Side-chain swaps in an antibody Fv designed against STK_13740

The target was the DNA-binding protein STK_13740 from Sulfurisphaera tokodaii: MSDEYDAELDELLRRKALEQQRKALEEQQRKAELEAKKDAILRVILTPEARQRLANVKLVKPELAEAIENQLIALAQSGRIQAPITDEELKEILAQLTNQTRKDYKITIRERGWK

The starting design was this Fv: VH: EVQLVESGGGLVQPGGSLRLSCAASGFTFSSFFMNWVRQAPGKGLEWVGEIRNKLGGYTTHYAESVKGRFTISRDDSKNSLYLQMNSLKTEDTAVYYCARLPYAARFSRNPEYYEAPWGQGTTVTVSS VL: DIVMTQTPLSLSVTPGQPASISCKSSQSLEFPFGVTLLNWVLQKPGQSPQRLIYEVSNRDSGVPDRFSGSGSGTDFTLKISRVEAEDVGVYYCMQDLNLWTFGQGTKLEIK

Co-folded model of the target and the binder:
């Protein structure tokens, strides 16, 4: 039995495992940083009540909630919205998406009393 | 009342520098993207550049004709927008206006926020 | 870059008659949520520019109802139902969807 051969193989396997662990940690950190940036923006552009409503949607339909979050962030970064977006406005957005199966997801935000 | 007042124009030789200011009042200046627009004598309106708000990272964009020579900055504590113009050319002769990027009406509960006021402008003459 | 093309570049109109100005963009001016970011700006002689129409068809405060905007996609029109002497000046279409670009301007004169 060659203890020298087993030691070289163990060292190679150890190095490979450390490399994979390092890559996984780097990816986890990058993802956490991105999520923290998105969360910080959402706190500025949504009222607390709207943030809670969106968090509740995320529990049930996480892909829809993430799409709405990304759309709202892009809208806010365009310089075109009066922030924060209220809970009533968010309810209208969600109601349109929930009641529709259209291939075109054009979301229209309307202020009450203007229609 | 929403107001934008440009200042700092004057006569300068080619290759010179000049700094324009825009004083804003009557609105939350820090919330808006700001723009510079110019008009050469007898010509149409030409966009010069923008600076975004804090949420937009204070990033700037410029027309190709001024890129590398002009720098836009803002001071939200003083409600002021600036245009630093370096390496001036005769074709930079114009009236310079500042303007805010209005909100879209569908995303504003306040009519004032989708108004697009213009200042009176400040004249820059680049001549030898 | 979004190119804005106006026609005609000059109009001479008898008072009381209609006028129409066309503006075409090289790209769609559609913004999310059903908003189209096309504006009309008037510069009267010796004055600063002033916006007349925003989001295709909405008149700014104080703009007479004889001014109307229409269009969609890349084709837009400004109409004045009855031109008056105070309407003289240069009319620009402009987009503010992606940086700003202006049309060449249309000079309106009274005949």

The site centred on a target helix running through Q71, L75 and S78, and the following loop of G79, R80, I81 and Q82. CDR-H3 lay along the loop, CDR-L1 leaned on the helix, and both antibody chains met at R80. Heavy and light chain residues carry the prefixes H: and L:, target residues have none, and numbering is sequential along each chain. Every structure and outcome here was computed, not measured in a laboratory.

Trial 1 made H:Y103T + H:A104Q in the starting design, the initial working design. The tyrosine had covered G79 through Q82, and the alanine shared a backbone hydrogen bond with R80. With these swaps introduced, the predicted verdict for binding was little change, and neither was kept. The pose shifted and threonine reached only R80 and I81, while glutamine added packing on R80, perhaps compensating.

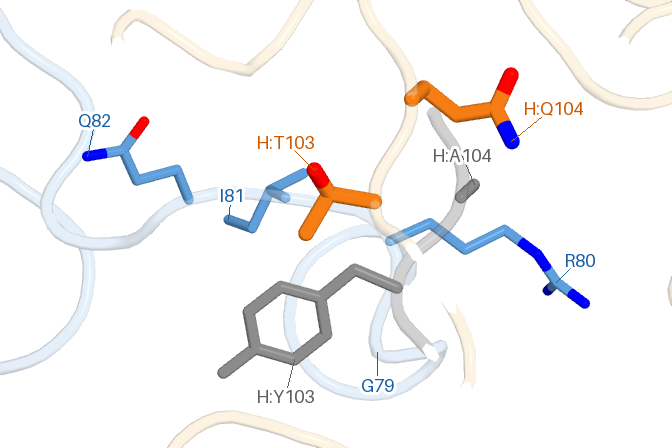
H:Y103T + H:A104Q beside G79 through Q82, with old side chains gray, new ones orange and target residues blue. Dashes in these pictures mark polar contacts in a single prediction; the description keeps to bonds found in a majority of the models.

Trial 2 tried H:F107Y + L:P32E. The phenylalanine had rested on L75 and I81 and bonded to the Q82 backbone, while the proline grazed Q71. The predicted consequence was preserved binding, and the working design stood. Glutamate hydrogen-bonded to Q71 and reached L75, but tyrosine lost the Q82 bond, so gains and losses may have cancelled.

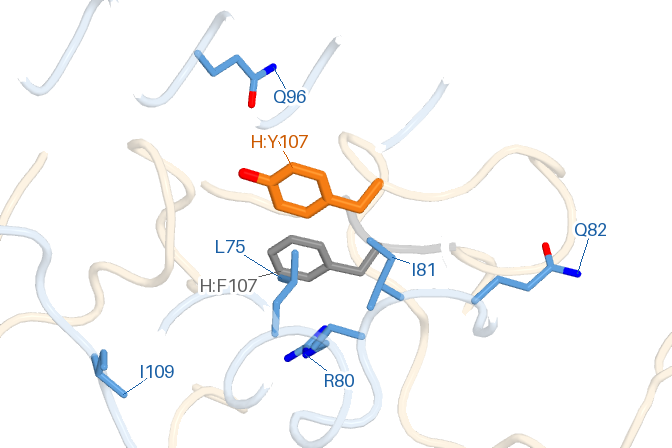
H:F107Y near L75, R80, I81 and Q82.

Trial 3 introduced H:R109S + L:P32L. The arginine had formed a salt bridge with E89 and hydrogen bonds with Q82 and P84; the proline hardly reached Q71. In this variant, predicted recognition of the target improved, and it became the working design. The pose shifted, serine made no lasting contact, and leucine settled on A74 and L75. Covering that nonpolar helix surface plausibly helped, though neither swap was tested alone.

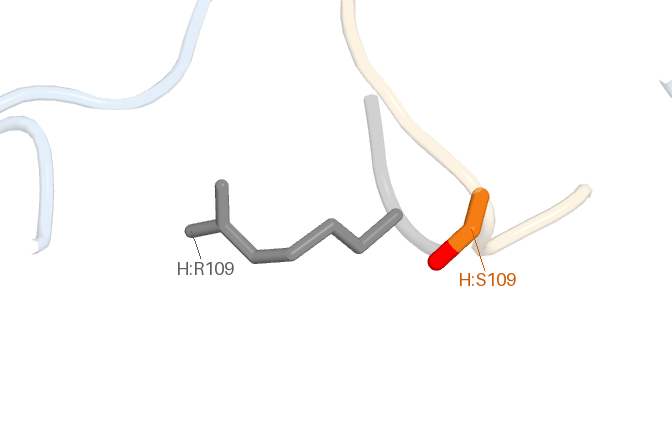
H:R109S, with the old binder overlaid on the new pose and no target residue close enough to draw.

Trial 4 combined H:F33S + H:Y103D + H:A105D + L:R59L. The two aromatic rings had together covered S78 through Q82; the other residues had no regular partner. The computed verdict for binding was severe impairment, and the swaps were dropped. No reliable pose emerged, so it is only an inference that trading rings for small or charged groups stripped away needed packing.

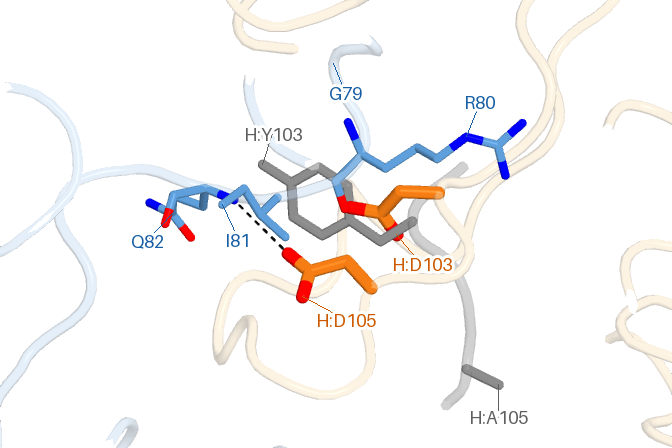
H:Y103D + H:A105D with G79, R80, I81 and Q82.

Trial 5 made H:F33Y + H:P102L + L:R59M + L:S61Y. H:F33 had sat on S78 and G79, H:P102 brushed G79 and R80, L:S61 brushed R110, and L:R59 had no stable contact. The predicted consequence was weakened binding, so nothing carried forward. In a shifted pose, H:Y33 bonded to the Q77 and S78 backbone and L:Y61 engaged the stretch from K106 to R112. Meanwhile H:L55 left I45 and A76, suggesting that new contacts came at the expense of established ones.

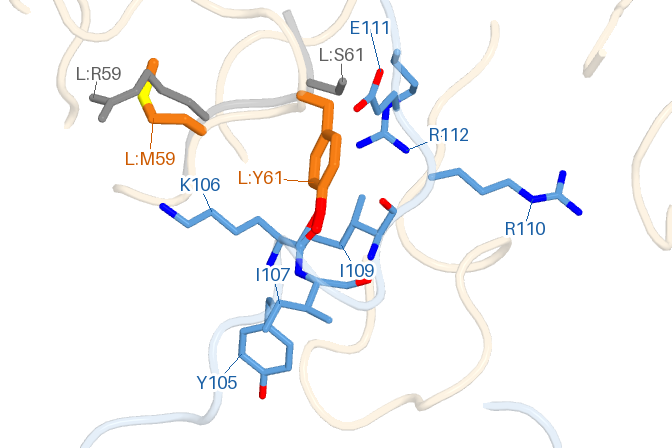
L:S61Y + L:R59M near K106, I109 and R110, with the old binder overlaid on the new pose.

Trial 6 paired H:A104Y + L:F33W. The alanine had bonded to the R80 backbone, and the phenylalanine touched Q71, L75, I93 and L97. Modelled recognition roughly equalled that of the working design, which stayed. Tyrosine added packing on L75 and R80, and tryptophan hydrogen-bonded to Q71. However, L:F31 lost L75 and R80, so the larger rings may simply have displaced a neighbour.

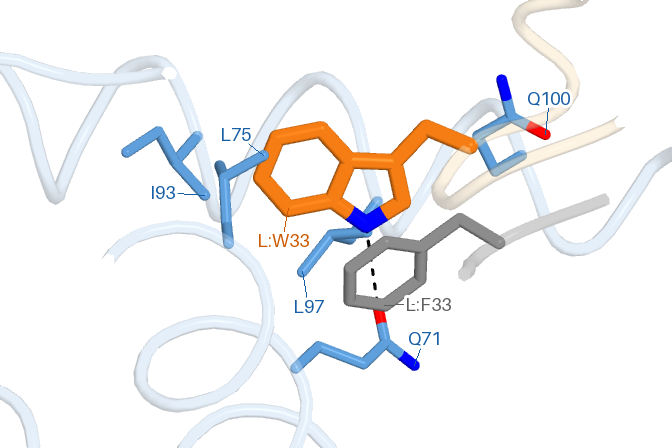
L:F33W among Q71, L75, I93, L97 and Q100.

Trial 7 tried H:F33Y + L:N58F. The phenylalanine had lain against S78 and G79, while the asparagine had no consistent partner. With this pair introduced, the predicted verdict was impaired binding, and it was set aside. Tyrosine bonded to the Q77 backbone, L:F58 stayed unengaged, and H:Y113 lost its bond to Q82. Accommodating the hydroxyl may have caused the accompanying shift in pose.

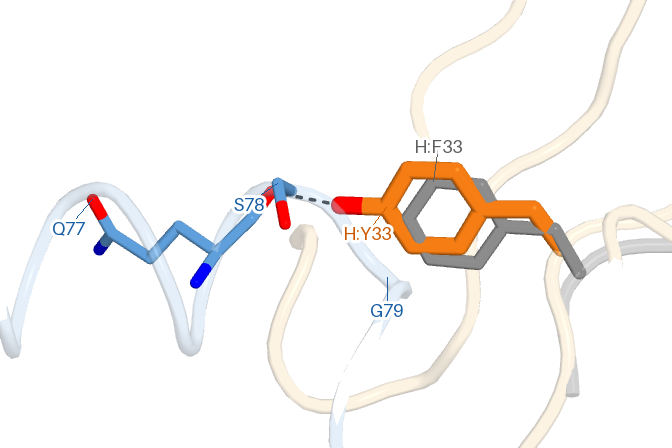
H:F33Y beside Q77, S78 and G79.

Trial 8 introduced H:Y113Q + L:N58H. The tyrosine had both pressed against and hydrogen-bonded to Q82; the asparagine was unengaged. The predicted consequence was strengthened binding, and both swaps entered the working design. Glutamine kept the Q82 bond, H:P102 regained a backbone bond to R80, and histidine found no lasting partner. A slimmer polar group may suit this spot, but the contacts did not settle which swap mattered.

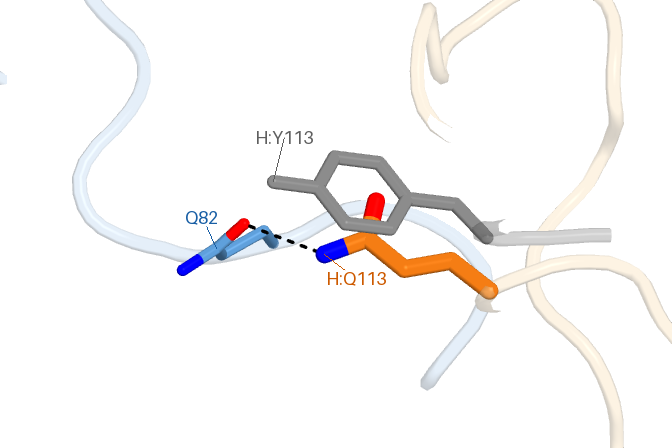
H:Y113Q next to Q82.

Trial 9 made L:F33W + L:L97A. The phenylalanine had covered Q71, L75, I93 and L97, and the leucine skimmed R80. Predicted recognition was about level with the working design, so neither was adopted. Tryptophan again bonded to Q71. The shifted pose brought R110 near both H:E50 and H:R52, where attraction and repulsion may have offset each other.

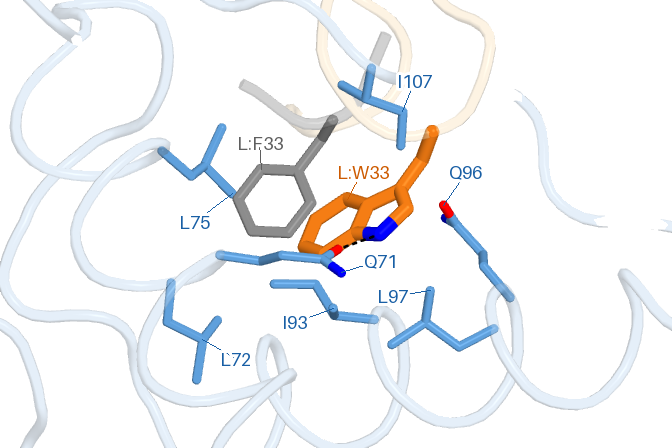
L:F33W with Q71, L75, I93, L97 and I107.

Trial 10 combined H:L101W + L:F31N + L:F33L + L:L37D. Both leucines and L:F31 had flanked R80, and both phenylalanines touched L75. The modelled verdict for binding was a large impairment, and the set was discarded. There was no trustworthy pose to inspect. Changing size and polarity together around R80 probably disrupted its nonpolar surroundings, even with an opposite charge on offer.

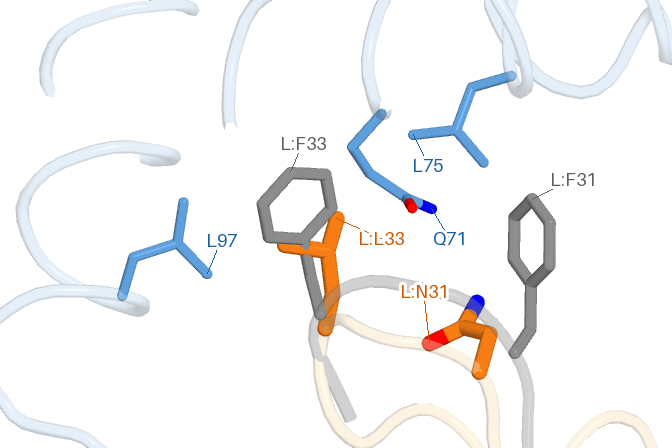
L:F33L + L:F31N near Q71, L75 and L97, with the old binder overlaid on the new pose.

Trial 11 tried H:F33H + H:A104Q, replacing the ring on S78 and G79 and the alanine bonded to R80. The predicted consequence was weakened binding, and the working design stood. Histidine bonded to the Q77 and S78 backbone and glutamine leaned on R80, but the salt bridge from L:D96 to R80 disappeared. As with tyrosine, a more polar ring at H:33 seemed a poor exchange, although it was never isolated.

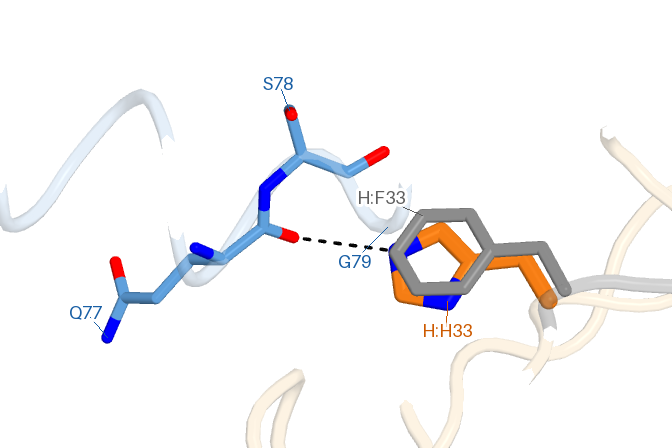
H:F33H beside Q77, S78 and G79.

Trial 12 paired H:A104L + H:F107L. The alanine had held the R80 backbone, and the phenylalanine now touched L75, I81 and I93. In this variant, computed recognition was essentially unchanged, and the swaps were not kept. H:L104 retained the backbone bond and H:L107 reached the same nonpolar residues, suggesting that this patch did not require an aromatic ring.

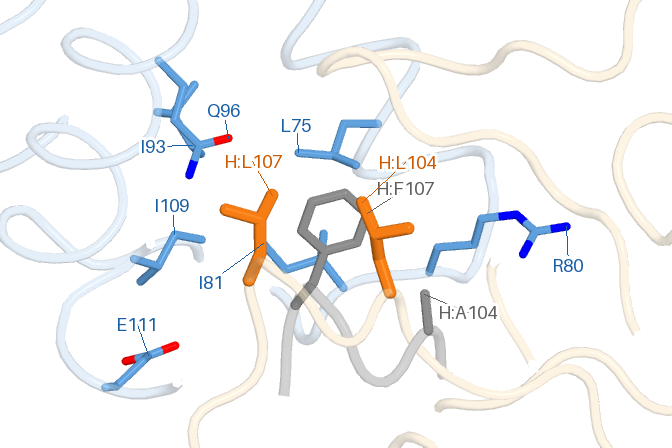
H:F107L + H:A104L near L75, R80, I81 and I93.

Trial 13 introduced H:Y103L + H:A104L + L:F31I + L:F33L. The heavy chain pair had lined the target loop, while the light chain rings spanned Q71, L75, S78, R80, I93 and L97. The predicted verdict for binding was impairment, and all were dropped. H:L103 lost G79, L:I31 only grazed L75, and L:L33 kept just L97. H:F107 and L:L32 also left L75, so thinner coverage of the helix was a likely cause.

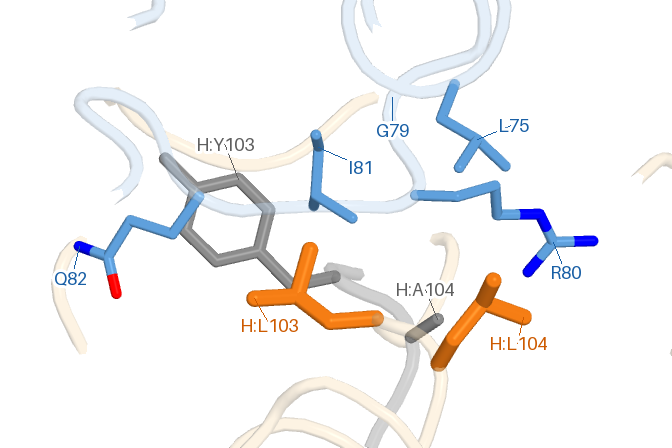
H:Y103L + H:A104L with L75 and G79 through Q82.

Trial 14 made H:A104E + L:L32M. The alanine had bonded to R80, and the leucine rested on Q71, A74 and L75. The predicted consequence was slightly weakened binding, leaving the working design in place. Methionine kept the same partners, and glutamate added a salt bridge to R110. In the shifted pose H:F107 lost I81 and L:F33 lost I93, which perhaps outweighed the new charge pair.

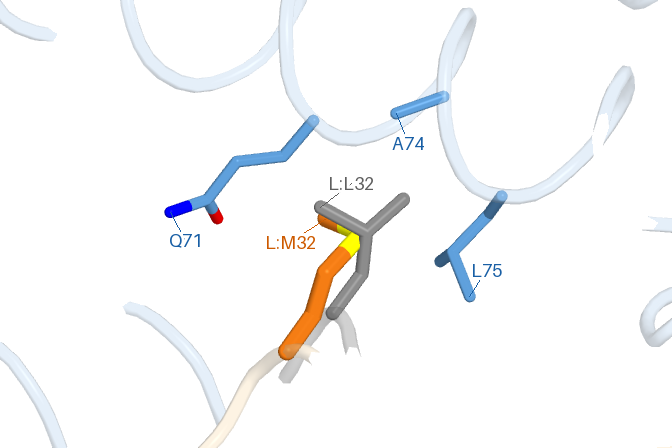
L:L32M against Q71, A74 and L75.

Trial 15 combined H:R106K + H:S109R + H:E115M + L:F33W. H:R106 had brushed Q96, the serine and glutamate lacked stable contacts, and the phenylalanine covered Q71, L75, I93 and L97. Predicted recognition improved, and this variant became the working design. The restored H:R109 bonded to Q82 and the P84 backbone and paired with E89. Tryptophan bonded to Q71, while lysine and methionine added no contacts. Since tryptophan had appeared in two neutral trials, arginine was a plausible contributor, but the credit could not be divided.

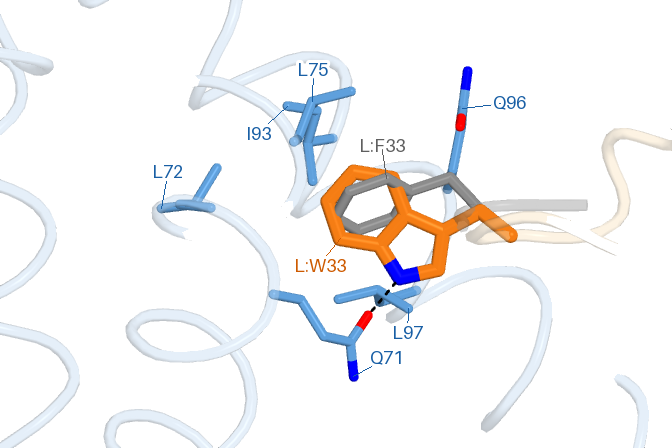
L:F33W among Q71, L75, I93 and L97.

Trial 16 tried H:P102W + L:F31D. The proline backbone had bonded to R80, and the phenylalanine touched L75, S78 and R80. With these introduced, the predicted verdict for binding was no real change, and neither was retained. Aspartate disengaged, tryptophan only skimmed G79 and R80, and L:L32 left the helix. New CDR-H3 packing on W114 may have compensated.

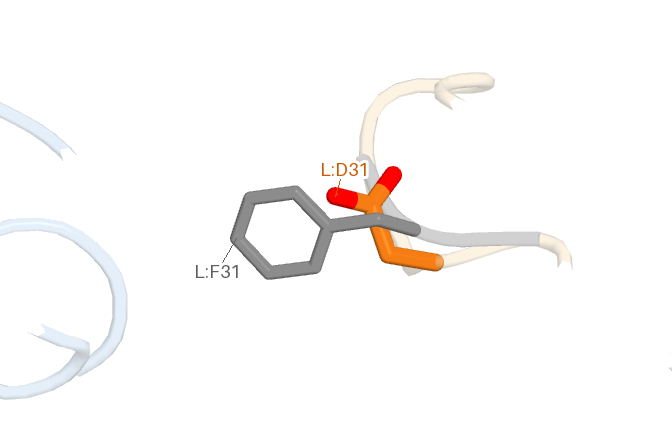
L:F31D, with the old binder overlaid on the new pose and no target residue within drawing distance.

Trial 17 paired H:R109L + L:W33N. The arginine had engaged Q82, P84 and E89, and the tryptophan Q71, L75 and I93. The computed consequence was weakened binding, and the pair was dropped. Leucine touched E89 and E92 but could not pair with their charges. Asparagine kept a Q71 bond yet lost L75 and I93, suggesting that hydrogen bonding could not replace a broad ring.

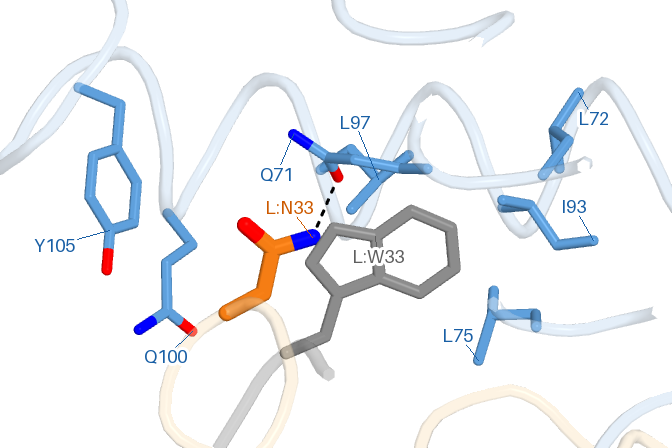
L:W33N near Q71, L75, I93, L97 and Q100.

Trial 18 made H:L101Q + H:R109L + H:Q113D + L:F31A. H:L101 and L:F31 had flanked R80, while H:R109 and H:Q113 held Q82. Predicted recognition about matched the working design, which stayed. Glutamine bonded to the S78 backbone, leucine met E89 and E92, and the other two disengaged. The shifted pose added bonds to Q71, R102 and R110, but the contacts did not clearly explain such tolerance.

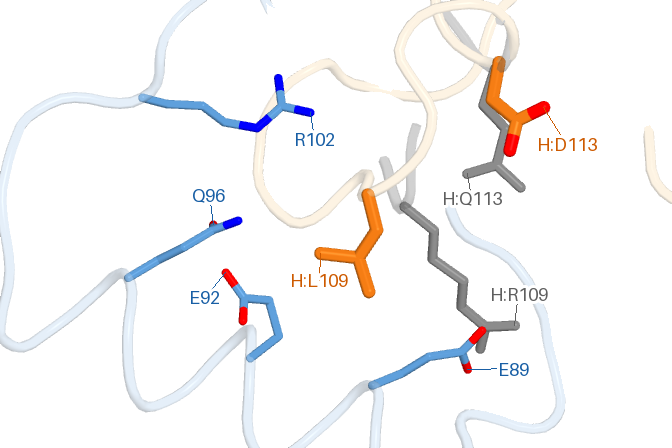
H:R109L + H:Q113D near E89, E92, Q96 and R102, with the old binder overlaid on the new pose.

Trial 19 introduced H:Y103W + H:F107I + L:F31L + L:D96W. The aromatic residues had covered L75 and S78 through Q82, and the aspartate formed a salt bridge with R80. The predicted verdict for binding was severe impairment, and the swaps were discarded. H:W103 lost G79, L:L31 lost S78 and R80, and H:I107 moved to E88 and E89. L:W96 touched R80 without balancing its charge. R80 paired with H:E50 instead, suggesting a costly rearrangement of the site.

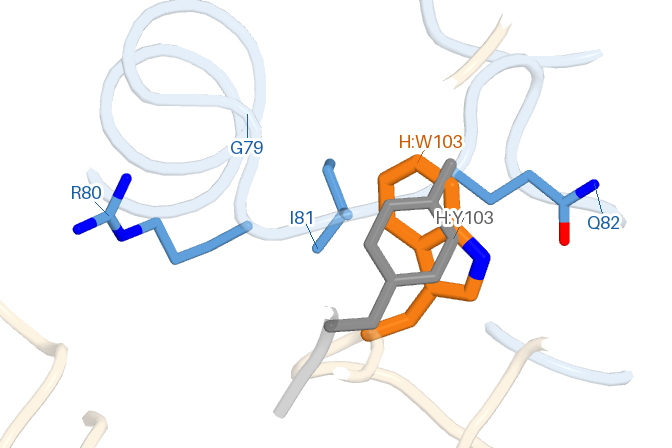
H:Y103W beside G79, R80, I81 and Q82.

The best design came from trial 15 and carried H:R106K + H:Y113Q + H:E115M + L:P32L + L:F33W + L:N58H, with H:R109 removed and later restored. Its predicted binding was far better than at the start, although confidence in the modelled interface was moderate.

Its sequence was: VH: EVQLVESGGGLVQPGGSLRLSCAASGFTFSSFFMNWVRQAPGKGLEWVGEIRNKLGGYTTHYAESVKGRFTISRDDSKNSLYLQMNSLKTEDTAVYYCARLPYAAKFSRNPEQYMAPWGQGTTVTVSS VL: DIVMTQTPLSLSVTPGQPASISCKSSQSLEFLWGVTLLNWVLQKPGQSPQRLIYEVSHRDSGVPDRFSGSGSGTDFTLKISRVEAEDVGVYYCMQDLNLWTFGQGTKLEIK

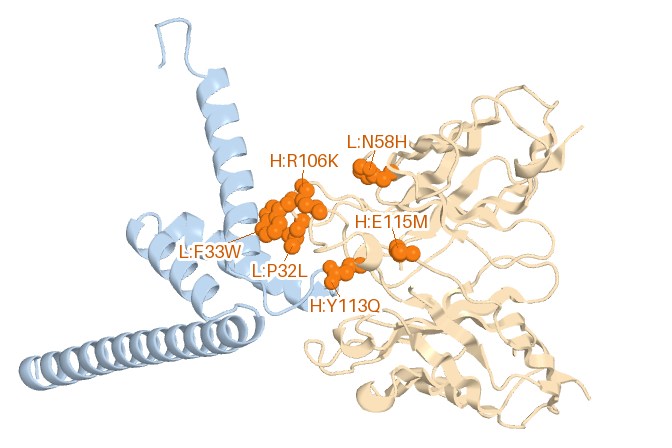
The final complex, with the target pale blue, the binder pale orange and side chains that differ from the start as orange spheres.

The predictions favored a binder that surrounded R80, with an acidic partner at L:96, nonpolar flanks such as L:L37 and H:L101, and backbone bonds from H:102 and H:104. Along the helix they favored hydrophobic cover from leucine at L:32, a large aromatic at L:33 and a residue such as phenylalanine or leucine at H:107. Phenylalanine at H:33 suited S78 and G79, and H:Y103 spanned the loop. Glutamine at H:113 and arginine at H:109 supplied polar partners for Q82 and E89, though these, like L:F31, were replaceable in some combinations.

Because swaps always came in groups, the cautions are inferences. The predictions disfavored polar replacements at H:33, smaller side chains at L:33, and broad changes around R80 that included L:L37 or L:D96. They generally did not reward extra contacts with the target's C-terminal stretch, and favored keeping the packing on L75 and the R80 loop intact.